The target is a PadR family transcriptional regulator from Archaea, possibly a single domain of it.

Target sequence: MPIERLKKKTREELLWPYLLKLLLIEPAYAYELRKKVNENFGWKPPLTTSYTVLYRLERKEYITGTWEKEKGRPRKYYQITDKGEDLLKEGRSYFKDLQEKLFEDLDQLI

Starting minibinder, 71 residues: PRRSRRRRRARALFDSFKSLLRAINDYLKRNGDDDDAEDAFEYLFGTLRLLARGDDDLGELFESFLESLEE

Backbone model:
């Protein structure tokens, strides 16, 4: 179904903007982010996808991570970088342009 | 030679941790949320990442493995 593929393409397969947005609000532990996506955006990312996207974001320096002790356990703690903020701005511009071109005049044409 | 033997040992260790991570991922898919299993997932993921650091071949294997897990 095209609409279900759209949801998948803009949620699970486009997880990085959700994670960058949450980390822009405040730094967070990796294990907290799936719950935070659900609380703020209404869908829960798969576990593997979440850690994979975080790994790739850190590797490309859009976020930085440190191992911190939380309740005696080492946990990965993330912060967004200036490069990550710029990426989020680029994503916003892309989606704003796409929305305008695809949908802004829809009601006038149907 | 010796560098080939070291690579084969590193590869074998990587493959063992990869198998464990896949098993935990499968367990979580079947059984739902489990805090202890998710903790294990996080630490094993970090271990694979550490093993892959500085080794281009293991880095590529790690990326391919992650794609296989994402369905």
């Amino acid at each position: 179904m095209p609409i279900e593929r759209l949801k998948k393409k803009t949620r699970e397969e486009l997880l990085w903007p959700y994670l960058l947005k949450l980390l822009l609000i405040e730094p967070a532990y990796a294990y907290e982010l799936r719950k935070k996506v659900n609380e703020n955006f209404g869908w829960k990312p798969p576990l593997t996808t979440s850690y994979t996207v975080l790994y790739r974001l850190e590797r490309k320096e859009y976020i930085t991570g440190t191992w911190e002790k939380e309740k005696g356990r080492p946990r990965k703690y993330y912060q967004i970088t200036d490069k990550g903020e710029d990426l989020l701005k680029e994503g916003r511009s892309y989606f704003k342009d796409l929305q305008e071109k695809l949908f802004e005049d829809l009601d006038q044409l149907i | 030679p010796r560098r080939s033997r070291r690579r084969r040992r590193a590869r074998a260790l990587f493959d063992s941790f990869k198998s464990l991570l896949r098993a935990i991922n499968d367990y979580l898919k079947r059984n739902g949320d489990d805090d202890d299993a998710e903790d294990a997932f996080e630490y094993l993921f970090g271990t694979l990442r550490l093993l892959a650091r500085g080794d281009d071949d293991l880095g590529e294997l790690f990326e391919s493995f992650l794609e296989s897990l994402e369905e």

Every structure and every verdict below was computed; none of it was measured at the bench.

## Design 1: D39 to H, L69 to T

The starting design served as the first template. Two edits went in together: D to H at position 39 and L to T at position 69. On the binder's second helix, D39 formed salt bridges with the target's R73 and R75. On the third helix, L69 rested against the target's T48.

Seemingly, this double variant's affinity for the target, compared with that of the template, was about the same, so the template stayed. H39 was modelled against R73 and R75, with a hydrogen bond to the backbone of P74, and T69 still touched T48. The new contacts may have made up for the lost salt bridges, though the pairing hides what each edit did.

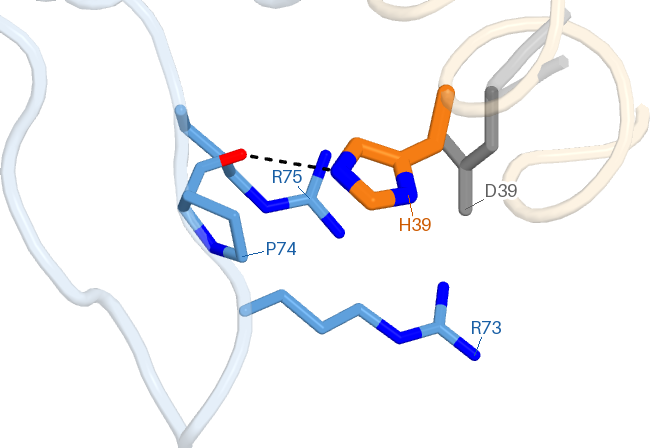
D39 to H near the target's R73, P74 and R75, with the old side chain in gray, the new one in orange and the target's residues in blue. Dashes in these pictures mark polar contacts in a single prediction; only those that persist from model to model count as bonds in the text.

## Design 2: F41 to M

This edit was F to M at position 41, on the second helix. F41 lay against the target's L47, T48 and Y51, a mostly greasy patch with an aromatic ring in it.

What F41M was predicted to produce, where the target is concerned, was much weaker binding. The template was kept. M41 could not be placed with confidence. M is also hydrophobic and not much smaller than F, so the lost aromatic ring is a likely part of the reason.

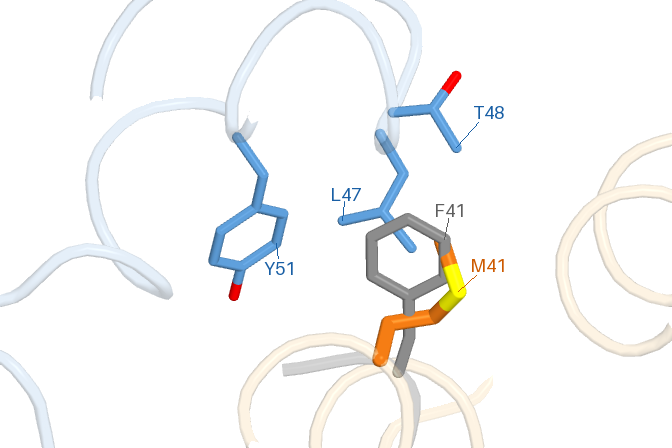
F41 to M near the target's L47, T48 and Y51.

## Design 3: L66 to A

Here the edit was L to A at position 66, on the third helix, where L66 sat against the target's T52 and Y55.

The L66A variant was scored, and the predicted verdict was detrimental; the template did not change. A66 made only marginal contact with T52 and Y55. Nearby, E63 lost its salt bridge with R56, and Y43 its hydrogen bond to the backbone of P74. The short A side chain probably left a gap that L had filled.

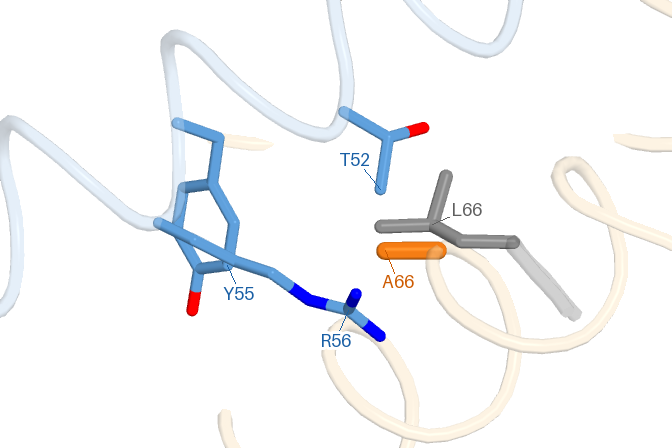
L66 to A near the target's T52, Y55 and R56.

## Design 4: F41 to L

Position 41 came up again, this time with F to L. In the template, F41 still covered L47, T48 and Y51 of the target.

F41L appeared to impair predicted binding to the target, and the template was retained. The model gave L41 no dependable position. L is hydrophobic but has no ring, which again suggests that greasiness alone isn't enough here.

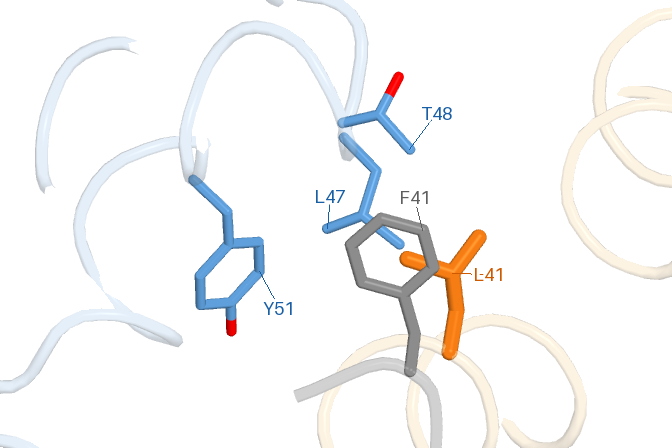
F41 to L near the target's L47, T48 and Y51.

## Design 5: F41 to V

The next edit was F to V at position 41, swapping the ring that touched L47, T48 and Y51 for a small branched side chain.

Seemingly, the F41V variant's predicted affinity for the target, compared with that of the template, was far lower. The template carried on. V41's placement was uncertain too. V is both smaller than F and non-aromatic, so it probably covers less of the patch.

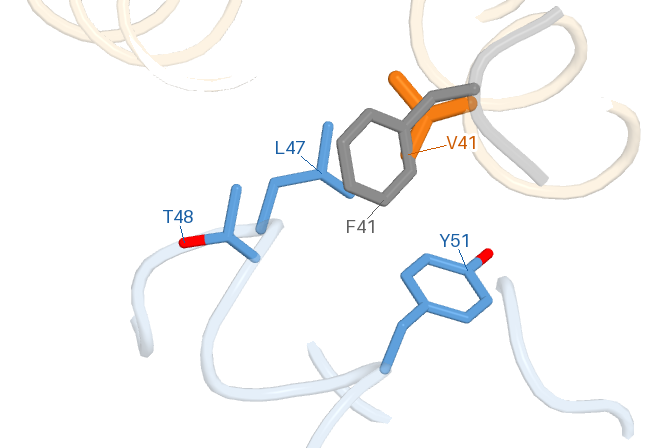
F41 to V near the target's L47, T48 and Y51.

## Design 6: D33 to Y

This edit was D to Y at position 33, in the loop before the second helix. D33 made a salt bridge with the target's K44.

What D33Y was predicted to produce was much weaker binding, and the template stayed in place. No reliable position emerged for Y33. Y carries no negative charge to pair with K44, a plausible reason for at least part of the loss.

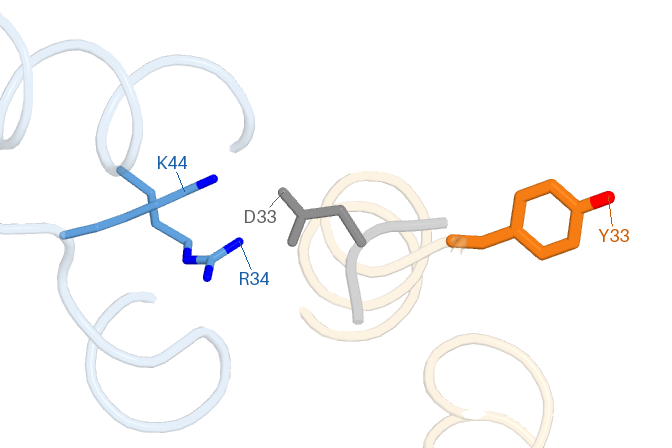
D33 to Y near the target's R34 and K44, with the variant laid onto the earlier design's pose.

## Design 7: E38 to D, F45 to M

Two second-helix edits were combined: E to D at position 38 and F to M at position 45. E38 formed a salt bridge with the target's R34 and touched L47. F45 lay against Y51, T52 and Y55.

The double variant was scored, and the predicted verdict was strongly detrimental, leaving the template as it was. Neither new side chain was placed with confidence. D is an acid like E but shorter, and M lacks F's ring; either change could have hurt, and this design can't separate them.

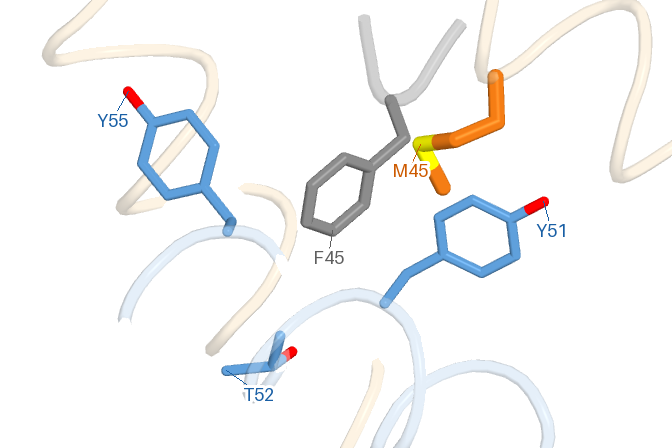
F45 to M near the target's Y51, T52 and Y55.

## Design 8: Y43 to F, E63 to Y

The edits were Y to F at position 43, on the second helix, and E to Y at position 63, on the third. Y43 touched the target's P74 and hydrogen-bonded to its backbone. E63 formed salt bridges with R56 and R59.

Together, Y43F and E63Y appeared to impair predicted binding to the target, so the template held. F43 had no steady contact with the target, while Y63 lay against Y55 and R56. F lacks the hydroxyl of Y, and Y lacks the charge of E, so each edit removed a polar interaction. Which one mattered more is unknown.

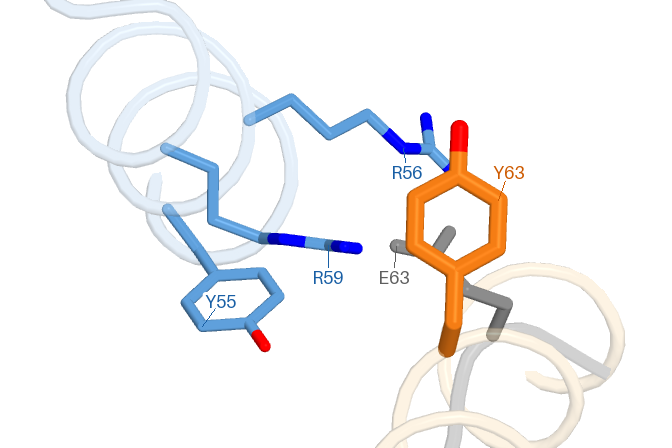
E63 to Y near the target's Y55, R56 and R59.

## Design 9: E38 to Q, E42 to M

This pair was E to Q at position 38 and E to M at position 42, both on the second helix. E38 held its salt bridge with the target's R34 and its contact with L47. E42 touched Y51 and formed a salt bridge with R75.

Seemingly, the double variant's predicted affinity for the target, compared with that of the template, was lower. The template remained. Q38 hardly reached R34 or L47, though M42 still touched Y51 and R75. Two negative charges facing a positive target surface were gone, which probably weakened the attraction.

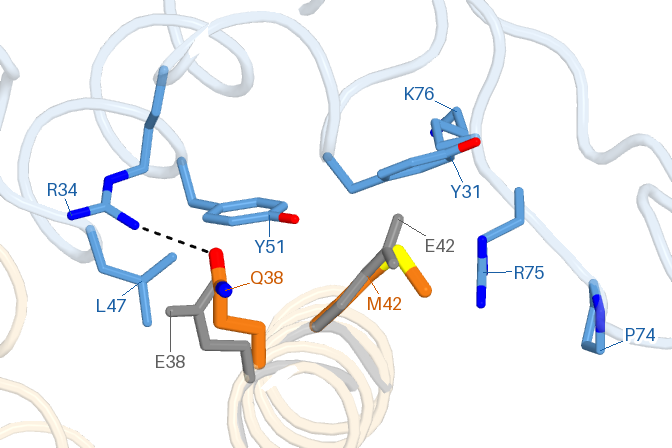
E38 to Q and E42 to M near the target's Y31, R34, L47, Y51, P74, R75 and K76.

## Design 10: F45 to W, R49 to K

The edits were F to W at position 45 and R to K at position 49. F45 lay against the target's Y51, T52 and Y55. R49, also on the second helix, touched Y55 and formed a salt bridge with E58, but sat close to the like-charged K76.

What F45W with R49K was predicted to produce was weaker binding, and the template was not replaced. W45 kept Y51 and T52 but lost Y55. K49 repeated all of R49's contacts, including the closeness to K76. The larger W may fit this site less well, but the pairing leaves that open.

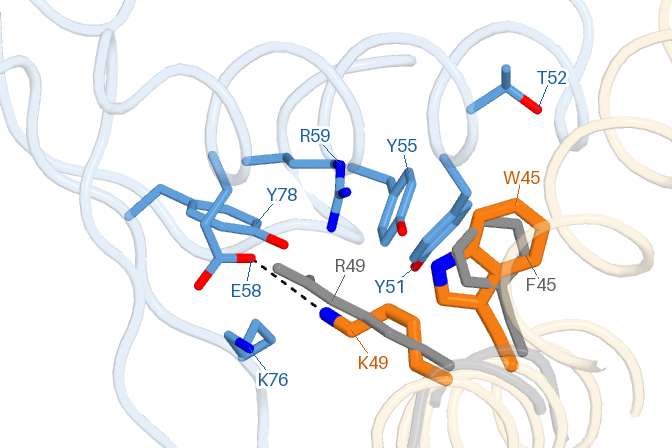
F45 to W and R49 to K near the target's Y51, T52, Y55, E58, R59, K76 and Y78.

## Design 11: E63 to T, L66 to F

Two third-helix edits came together: E to T at position 63 and L to F at position 66. E63 paired with the target's R56 and R59, and L66 sat against T52 and Y55.

The double variant was scored, and the predicted verdict was detrimental; the template stood. Neither T63 nor F66 settled into a trustworthy position. T has no charge to offer the two arginines, and F is bulkier than L, so both edits are suspects.

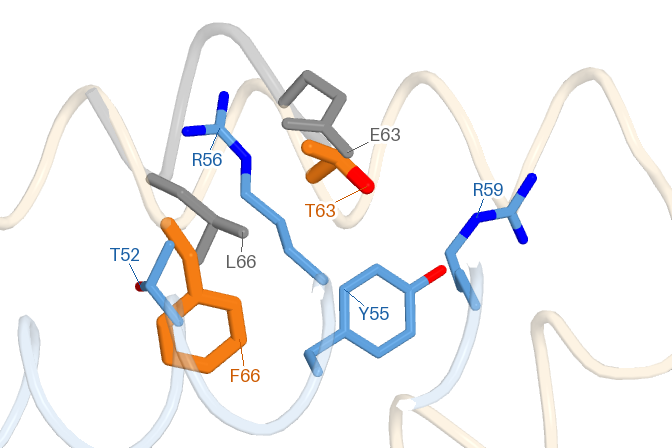
E63 to T and L66 to F near the target's T52, Y55, R56 and R59.

## Design 12: E67 to L

The edit was E to L at position 67, on the third helix, where E67 only grazed the target's R56.

E67L appeared to have almost no effect on predicted binding to the target, and the template was left alone. L67 grazed R56 in the same way. A side chain with so little contact probably has little to lose.

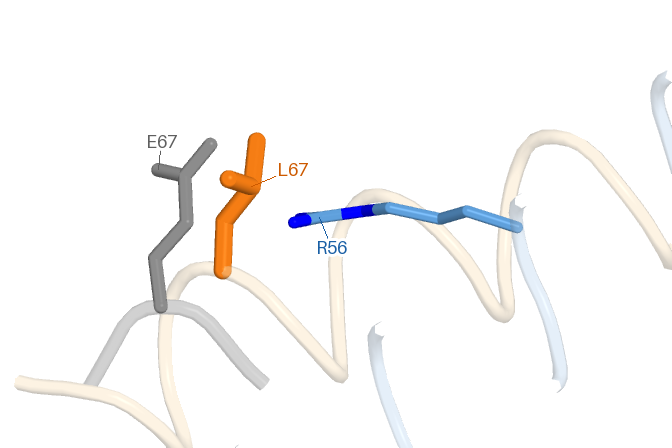
E67 to L near the target's R56.

## Design 13: F45 to Y

F to Y at position 45 was tried by itself. F45 touched the target's Y51, T52 and Y55.

Seemingly, the F45Y variant's predicted affinity for the target, compared with that of the template, was lower, and the template persisted. Y45 gained a hydrogen bond to the backbone of Y51 but no longer touched T52 or Y55. The added polar hydroxyl probably suits this hydrophobic contact less well than F's plain ring.

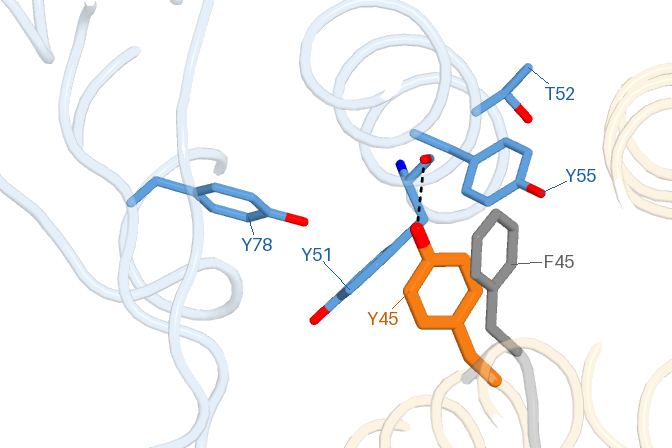
F45 to Y near the target's Y51, T52, Y55 and Y78.

## Design 14: L66 to M

This edit was L to M at position 66, where L66 lay against the target's T52 and Y55.

What L66M was predicted to produce was weaker binding, so the template was unchanged. M66 touched the same two residues, and N25 even gained contact with T48. The contacts don't explain the drop.

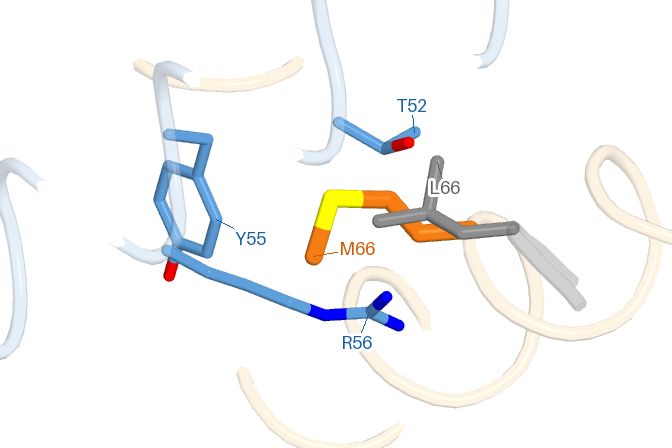
L66 to M near the target's T52, Y55 and R56.

## Design 15: D33 to E, R49 to A

The edits were D to E at position 33 and R to A at position 49. D33 formed its salt bridge with the target's K44. R49 touched Y55 and paired with E58, close to K76.

The double variant was scored, and the predicted verdict was strongly beneficial. It became the new template, carrying E33 and A49. E33 barely met K44, and A49 kept only Y55. Elsewhere, D36 gained a salt bridge with R73, while E42 exchanged its salt bridge with R75 for contact with W67 and a hydrogen bond to the backbone of K76. Removing a positive charge near K76 may have helped, but the two edits were never separated.

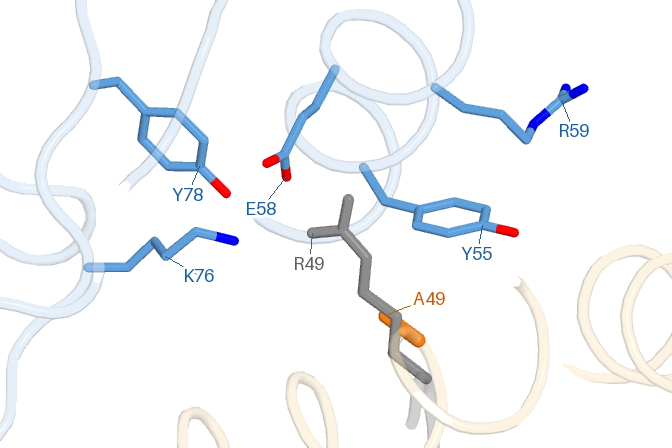
R49 to A near the target's Y55, E58, R59, K76 and Y78.

## Design 16: E63 to D

On the new template, the edit was E to D at position 63, where E63 formed salt bridges with the target's R56 and R59.

E63D appeared to make little difference to predicted binding to the target, so the template did not move. D63 kept the salt bridge with R59 but not the one with R56. The retained negative charge probably preserved most of what matters here.

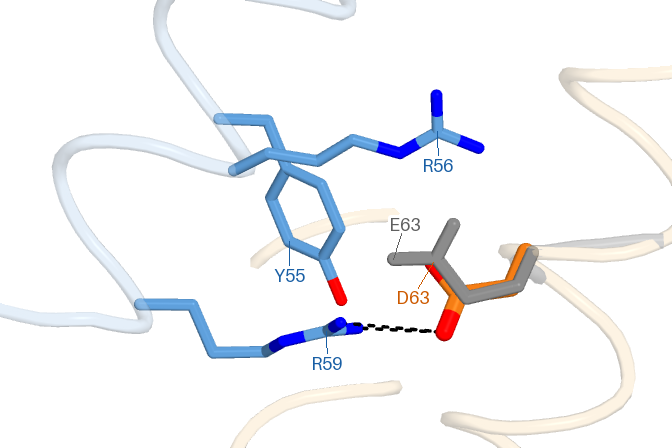
E63 to D near the target's Y55, R56 and R59.

## Design 17: T47 to S

The edit was T to S at position 47, on the second helix, where T47 had no steady contact with the target.

Seemingly, the T47S variant's predicted affinity for the target, compared with that of the template, was higher, and it became the new template. S47 made no steady contact either, so the contacts offer no explanation.

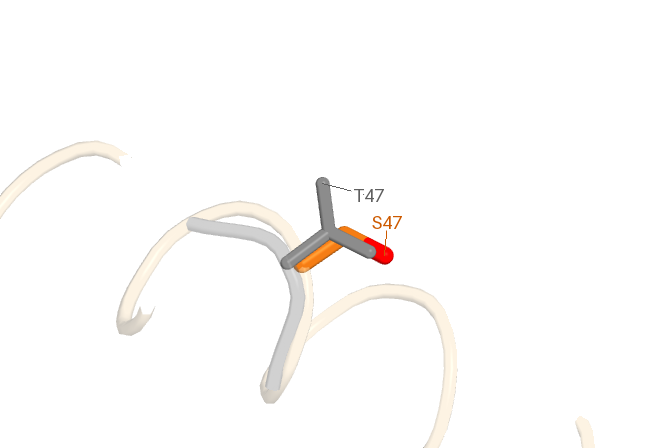
T47 to S, with no target residue close enough to be drawn.

## The final design

The overall best was this last design, which carries D33E, R49A and T47S and is predicted to bind far better than the start.

Final sequence: PRRSRRRRRARALFDSFKSLLRAINDYLKRNGEDDDAEDAFEYLFGSLALLARGDDDLGELFESFLESLEE

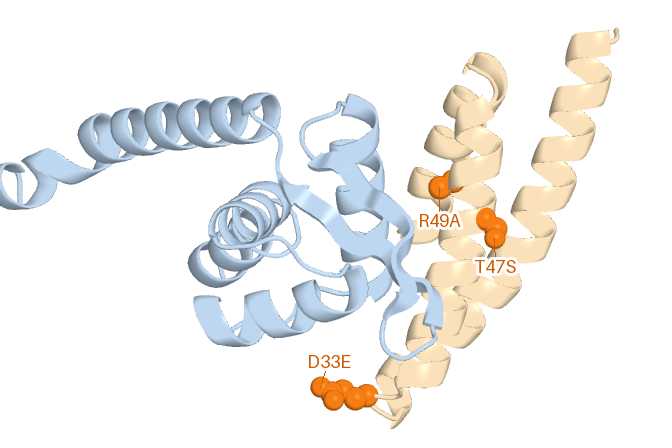
The whole final complex, with the target in pale blue, the binder in pale orange and the side chains that differ from the start as orange spheres.

## What this target wants from a binder

The predictions favor a hydrophobic core ringed by acids. At the core, position 41 wants F against L47, T48 and Y51, since M, L and V all fell short. Position 45 also favors F: Y alone did worse, and W and M did worse in combined edits. Position 66 favors L, with A and M both weaker alone, and F weaker alongside another edit.

Around that core, the target offers many positive charges. E38 pairs with R34, D39 with R73 and R75, and E63 with R56 and R59. At 63 a shorter acid was tolerated, while uncharged replacements appeared only in weaker double variants. D39 could become H, alongside L69T, at little predicted cost. Y43 reaches P74 and its backbone, and is probably worth keeping.

Avoid trading the aromatic rings at 41 and 45 for aliphatic side chains, or putting Y at 33. Be wary of a positive charge at 49, near K76: A there came with the largest gain, though D33E came with it. And as T47S shows, an edit outside the contacts can still shift the prediction.